Client: What surface does this minibinder cover on the DUF3052 domain-containing protein from Sphingomonas?

Target: MTMAYSGTSLAETLGLKPGIRCWFHNMPENVRAAIDPEGLSVEEQPTASDGLQCAHLFVTERDRLAREMAALRPLLATNGFIWVSWPQPGATMTTDLSLDIVRDVVRPAGLLESGLCAVDAEWSALKLVNRKD

Starting binder: RVEAYDAESPDGDTLRIEAVLPDPDSPNLSPYVNGLVRNAETGERSINIADVRPSLTDEEVLAIAEEMVEAYADGAYETPVELFEAYAGR

Structure prediction before any mutation:
């Protein structure tokens, strides 16, 4: 059974739908269970590759985030998006990330901020979308 | 600190492996190995990542990256995914 998030499923909030080419990195097992990507029939990729429509990375270190964003950026499809998740204030995980720091770190990728949500009590998420220049 | 290695598989696919290590500007960075693979036939690019144990020394992480480069060049694994999965958690 998939857990619903505020009347809209977590998967719907994150923009997941059948057939979307997606890649998840370090996704916590409880988050994965809530999304149920197999039941949703997403096209989950074992690696991030050209034409990626959705990536969701879970990071706790700013330098790691910077490097992963730089690596993912060239692979993102024109209509693709990236969710970046980092620990919420008060989570037990050690982190040097906060919303303002995430915004600073991802700025060089040239993506536009499109959404902000809590994934659960432990993780925040920021949605980044491709520019239409 | 990044140490990069380049390799080519027997099929002509290319791999750039990067060992990412802490340095004085990022002393708490957790080490890992990533790789950009380009398929020789299709040109498709992909990113592979192997997180390693944070307790490893720089020398141990570099040795892992060097072993991965040799394994890739030798064709020891069917796919880059298999290569990186074999080294994840080391």
């Amino acid at each position: 059974m998939t857990m619903a998030y505020s009347g809209t499923s977590l998967a719907e909030t994150l923009g997941l739908k059948p057939g979307i080419r997606c890649w998840f990195h370090n996704m916590p097992e409880n988050v994965r269970a809530a999304i149920d990507p197999e039941g949703l029939s997403v096209e989950e990729q074992p690696t991030a590759s050209d034409g990626l429509q959705c990536a969701h990375l879970f990071v706790t270190e700013r330098d790691r985030l910077a490097r992963e964003m730089a690596a993912l950026r060239p692979l993102l499809a024109t209509n693709g998006f990236i969710w970046v998740s980092w620990p919420q204030p008060g989570a037990t995980m050690t982190t040097d990330l906060s919303l303002d720091i995430v915004r600073d770190v991802v700025r060089p990728a040239g993506l536009l901020e499109s959404g902000l949500c809590a994934v659960d009590a432990e993780w925040s998420a920021l949605k980044l979308v491709n520019r239409k220049d | 600190r990044v140490e990069a290695y380049d390799a080519e598989s027997p099929d002509g696919d290319t791999l750039r492996i990067e060992a990412v290590l802490p340095d004085p500007d990022s002393p708490n960075l957790s080490p890992y190995v990533n790789g950009l693979v380009r398929n020789a036939e299709t040109g498709e690019r992909s990113i592979n990542i192997a997180d390693v144990r944070p307790s490893l020394t720089d020398e141990e992480v570099l040795a892992i990256a060097e072993e991965m480069v040799e394994a890739y060049a030798d064709g020891a694994y069917e796919t880059p995914v298999e290569l990186f999965e074999a080294y994840a958690g080391r």

Consultant: It covers a helix bearing target R64, R67 and A71, and the target loop from P46 to D50, which pairs with the binder's fourth strand. All structures and binding outcomes here are computed, not measured. Each mutant is built on, and compared with, the best design so far, called the template.

Client: What about E18→N, V20→A and E44→K? In strand two, E18 forms a salt bridge with target R67 and V20 rests against it. E44 grazes the target loop.

Consultant: Predicted affinity decreases. N18 and A20 largely let go of target R67, while K44 meets target D50 but sits near the target's positive R21. Lost contact and repulsion may both contribute.

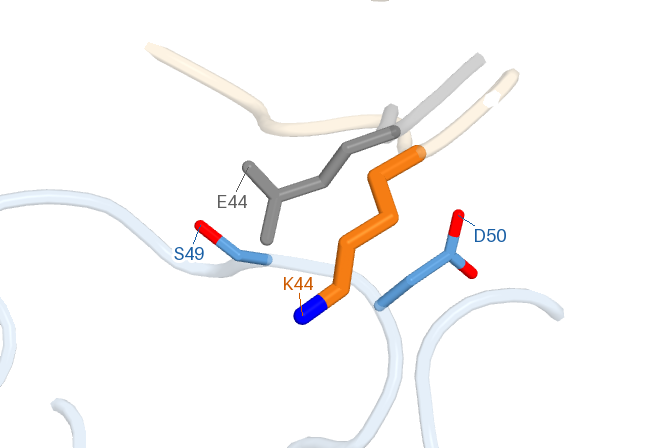
E44→K beside target S49 and D50, with the old side chain gray, the new orange and target residues blue. Dashes in these pictures mark polar contacts in a single prediction; the discussion ignores those that don't recur across predictions.

Client: And L29→R, R45→F and S46→M? Loop residue L29 brushes target E61 and D63. In strand four, R45 bonds to target D50 and the P74 backbone, and S46 touches target S49.

Consultant: This mutant is predicted to bind far more weakly. It has no reliable placement, so blaming the loss of arginine's bonds is only an inference.

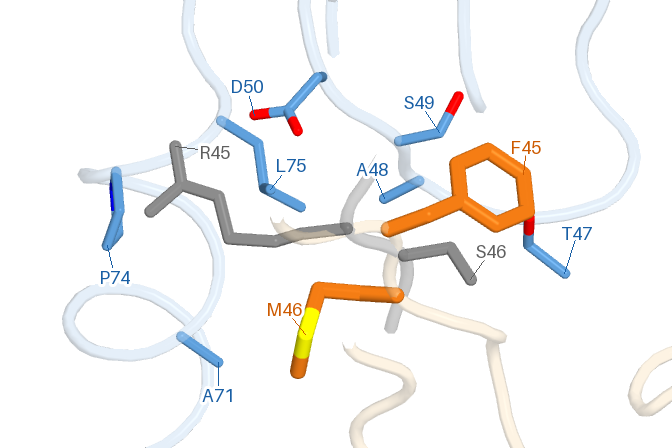
R45→F and S46→M overlaid on the template's pose, near target S49, D50 and P74.

Client: What of the loop replacements N28→Y and S30→N? N28 skims target E61, and S30 hydrogen-bonds to it.

Consultant: The modelled interaction gets weaker. Y28 adds little and N30 keeps only the backbone bond, suggesting that serine's hydroxyl was useful.

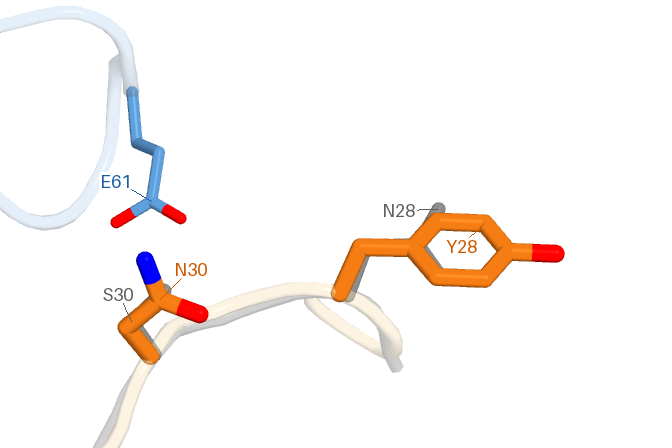
S30→N and N28→Y beside target E61.

Client: How about E18→D, R45→L and I49→H? E18 pairs with target R67, R45 with target D50, and strand four's I49 leans on target H25.

Consultant: They are predicted to diminish binding. D18 keeps its bridge and H49 adds target W23 and E68, but L45 retains only backbone bonds, which is probably the main cost.

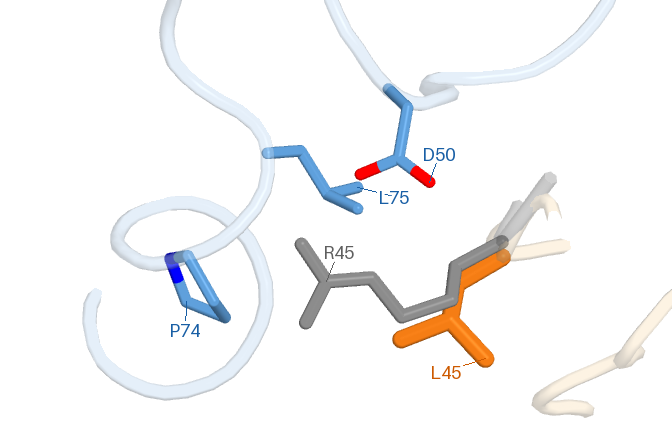
R45→L near target D50, P74 and L75.

Client: And Y32→F, R45→Y and D51→N? Strand three's Y32 contacts target R64 and R67, while R45 and D51 form salt bridges with target D50 and R64, respectively.

Consultant: Predicted affinity decreases sharply, and no dependable pose emerges. Removing a hydroxyl and both charges may strip away too much polar bonding.

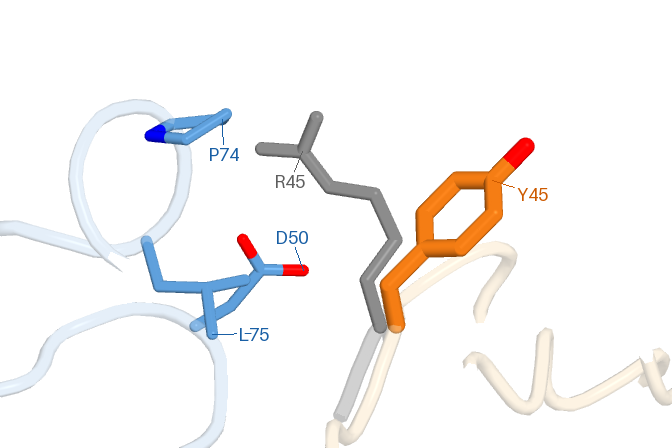
R45→Y superimposed on the template's pose, by target D50, P74 and L75.

Client: What about V2→T, V20→A and S30→K? Strand one's V2 grazes target R67, V20 lies against it, and S30 bonds to target E61.

Consultant: This mutant is predicted to bind more tightly and becomes the template. T2 hydrogen-bonds to target R67, which binder A20 and Y32 also contact, while K30 has no steady partner. Threonine's hydroxyl plausibly helps, though its effect isn't isolated.

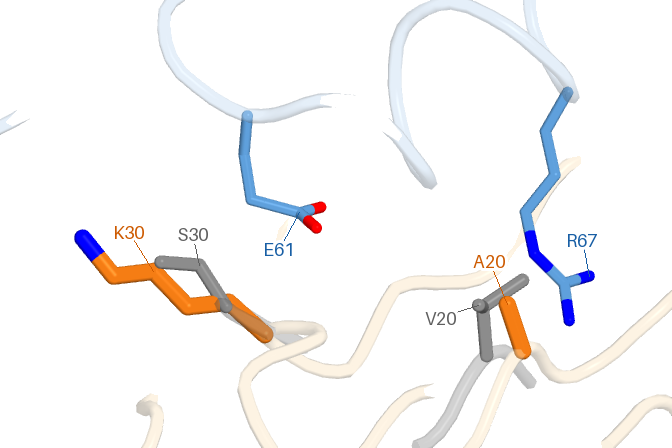
V20→A and S30→K with target E61 and R67.

Client: And N34→M, E44→R and I49→H? Strand three's N34 has no lasting contact, E44 skims the target, and I49 touches target H25.

Consultant: Predicted affinity increases, and all three carry forward. M34 covers target A71, and R44 hydrogen-bonds to target S49 and D50. H49 nestles against target W23 and H25 and bonds to target E68. A polar ring seems suited to that aromatic and acidic patch, although it doesn't rescue the earlier L45 mutant.

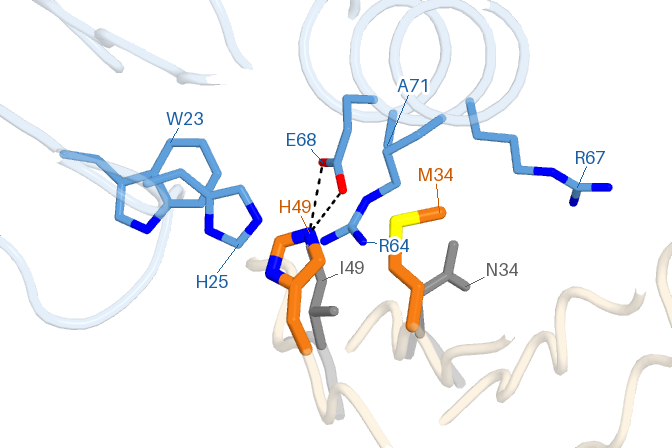
I49→H and N34→M among target W23, H25, E68 and A71.

Client: What of K30→L, R45→E and D51→N? The old residues now form salt bridges with target E61, D50 and R64, respectively.

Consultant: The modelled interaction gets much weaker, with no trustworthy pose. None of those bridges can form, and E45 would probably repel target D50.

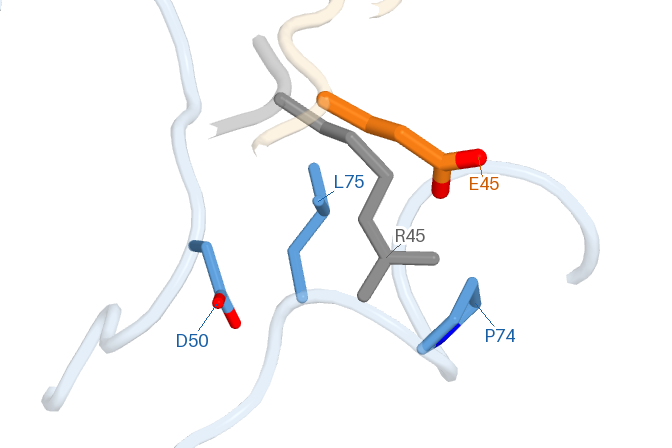
R45→E with target D50, P74 and L75.

Client: How about N48→T and H49→T in strand four? N48 brushes target T47, and H49 contacts target W23, H25 and E68.

Consultant: Predicted affinity is about the same, so the template stays. T48 remains peripheral and T49 touches only target H25. Binder I47 picks up target W23, perhaps compensating.

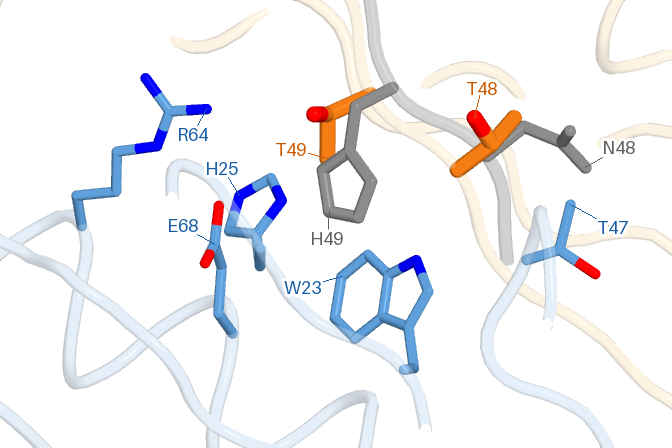
H49→T and N48→T near target W23, H25, T47 and E68.

Client: And K30→R, Y32→K and R44→K? K30 engages target E61, Y32 lies on target R64 and R67, and R44 bonds to the target loop.

Consultant: This mutant greatly underperforms in silico. R30 makes backbone bonds, K44 loses its hydrogen bonds, and binder T2 loses its bond to target R67. K32 pairs with target E68 but puts positive charge beside target R64, where an aromatic ring probably fits better.

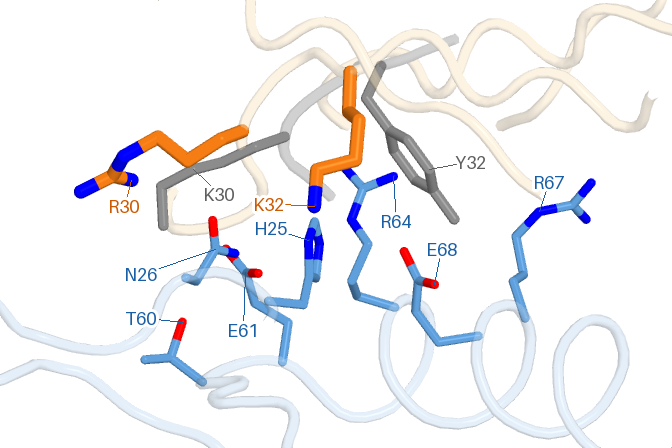
Y32→K and K30→R amid target E61, R64, R67 and E68.

Client: What about R44→Q and D51→E? R44 bonds to target S49 and D50, and D51 pairs with target R64.

Consultant: The modelled interaction holds about steady, and neither is kept. E51 preserves the bridge, while Q44 hardly reaches the loop. Relief from repulsion by target R21 may offset the lost bonds.

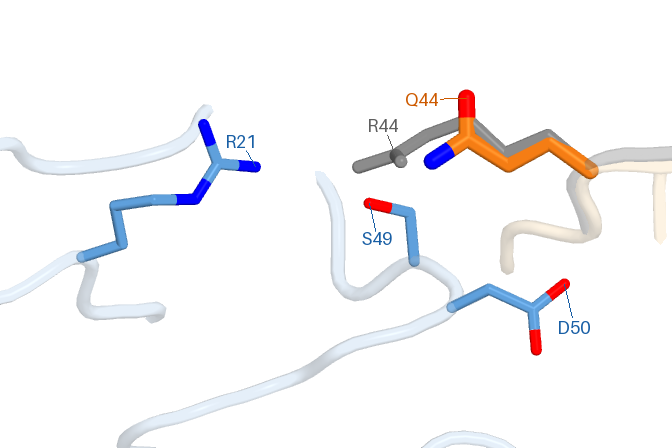
R44→Q beside target R21, S49 and D50.

Client: And R1→G, L29→I and I47→K? R1 has a backbone bond with target R67, and L29 touches target D63. Strand four's I47 sits against target A48, A71, L72 and L75.

Consultant: They are predicted to diminish binding greatly. I29 keeps its contact, but several contacts with target R67 disappear. K47 reaches target E68 while leaving target L75, and placing a charge in that nonpolar patch is probably costly.

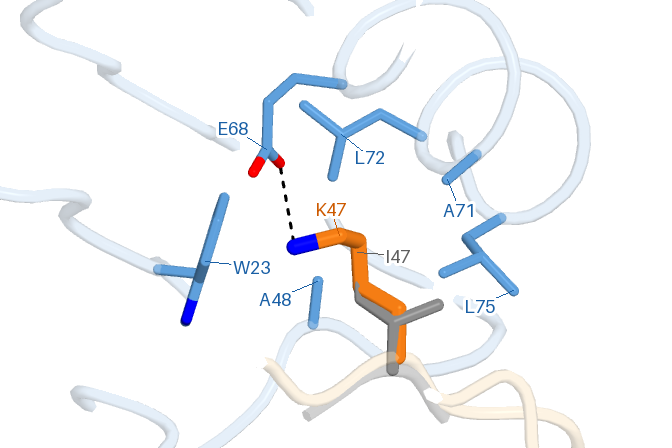
I47→K among target E68, A71, L72 and L75.

Client: What if R44→Q comes with D51→N, again altering the partners of the target's loop and R64?

Consultant: Predicted binding is essentially unchanged, so the template stands. Q44 again makes scant contact, and N51 hydrogen-bonds to target N26 and R64. The charge at binder position 51 looks dispensable, which points to the accompanying replacements in the earlier D51→N mutants.

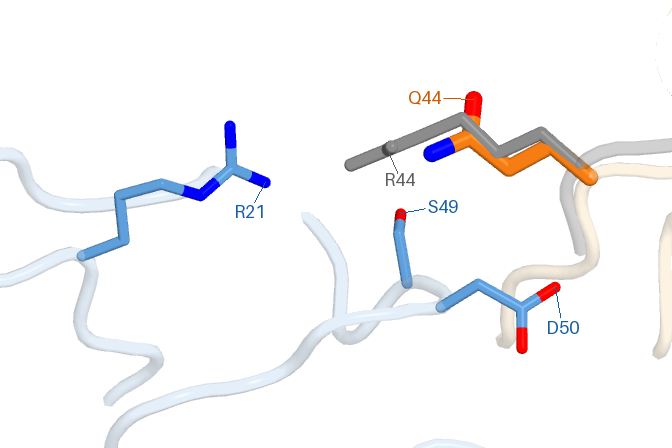
R44→Q with target R21, S49 and D50.

Client: How about N28→Y and K30→L? N28 grazes target E61, while K30 bonds to it.

Consultant: This mutant is predicted to bind more weakly. Y28 finds target T94, but L30 has no steady partner, and contacts around target R67 rearrange. Leucine probably offers this acidic edge too little.

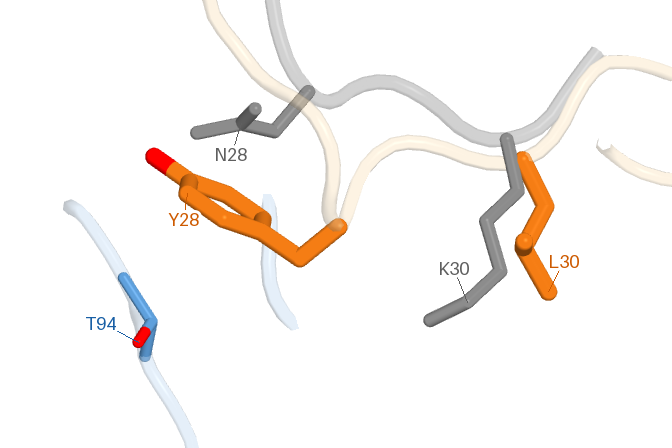
N28→Y and K30→L with target T94, the template overlaid on the new pose.

Client: And L29→R, Y32→H and I47→F? L29 touches target D63, Y32 target R64 and R67, and I47 the nonpolar patch.

Consultant: Predicted affinity decreases steeply. R29 bridges to target E61 and D63 but nears target R67, which loses contact with binder R1, T2 and A20. H32 still reaches both arginines. F47 gains target W23 and loses target L75, so its bulk may shift the binder.

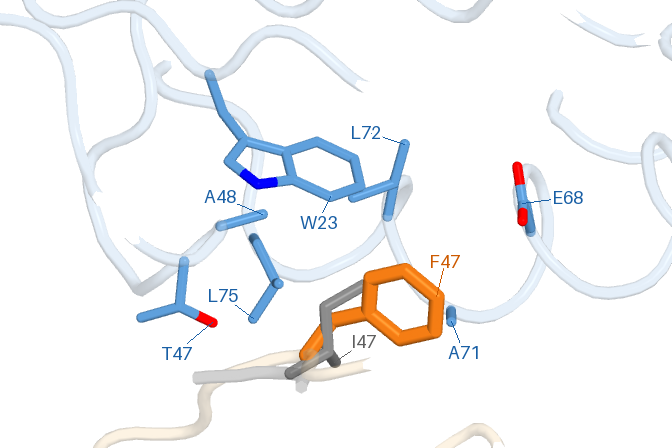
I47→F near target W23, A71, L72 and L75.

Client: How about R45→N and N48→D? R45 forms a salt bridge with target D50 and bonds to the target's P74 backbone, while N48 skims target T47.

Consultant: The modelled interaction gets weaker. D48 rests against target T47, and N45 still hydrogen-bonds to target D50. But the shorter, neutral asparagine loses both the salt bridge and the bond to target P74, which probably explains the decline.

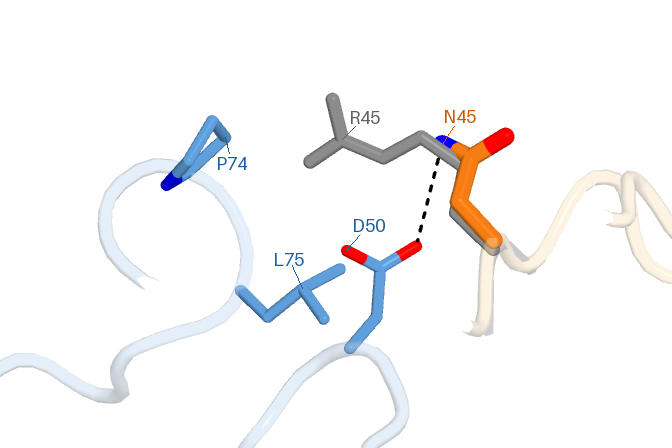
R45→N beside target D50, P74 and L75.

Client: What of L36→H and I47→V? Strand three's L36 has no stable contact, and I47 occupies the nonpolar patch around target A71 and L75.

Consultant: They are predicted to boost binding, and both are kept. H36 reaches target A71. V47 retains target A71 and L75 and its backbone pairing with target A48, while binder M34, N48 and D51 gain contacts. The smaller side chain may let the sheet settle closer, but neither replacement can be credited alone.

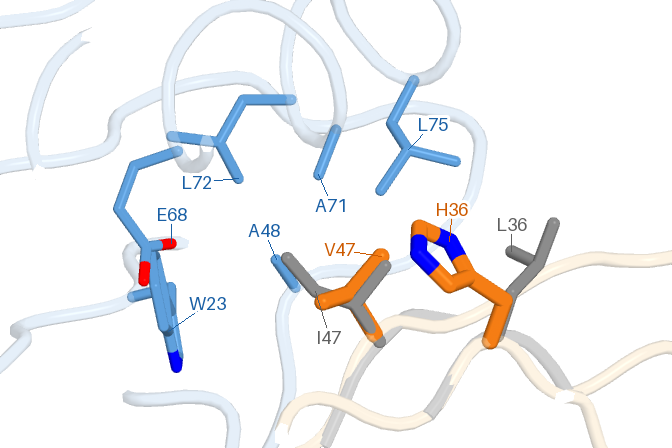
I47→V and L36→H around target A48, A71 and L75.

Client: Which design comes out best overall?

Consultant: That one, which is predicted to bind far more tightly than the start, with a confidently modelled interface. It carries V2→T, V20→A, S30→K, N34→M, L36→H, E44→R, I47→V and I49→H.

Final binder: RTEAYDAESPDGDTLRIEAALPDPDSPNLKPYVMGHVRNAETGRRSVNHADVRPSLTDEEVLAIAEEMVEAYADGAYETPVELFEAYAGR

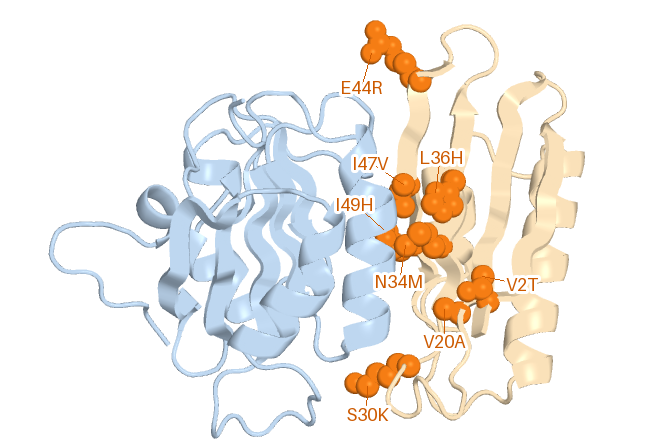
The final complex, with the target pale blue, the binder pale orange and changed side chains as orange spheres.

Client: So what does this target want from a binder?

Consultant: The predictions favor a strand whose positions 45 and 47 pair with the backbone of target D50 and A48. Arginine suits 45, bonding to target D50 and P74. Every mutant replacing it underperforms in silico, though always alongside other replacements. Position 47 suits valine or isoleucine against target A71 and L75.

Along the target helix, they favor binder Y32 against the arginines, a hydrogen-bonding T2, and M34 and H36 over target A71. Binder position 30 does best with serine or lysine near target E61. Positions 44, 49 and 51 tolerate some other polar side chains.

They argue against charge or aromatic bulk at 47, lysine at 32 and leucine at 30. New salt bridges are no guarantee, since several mutants gain them and are still predicted to bind much more weakly.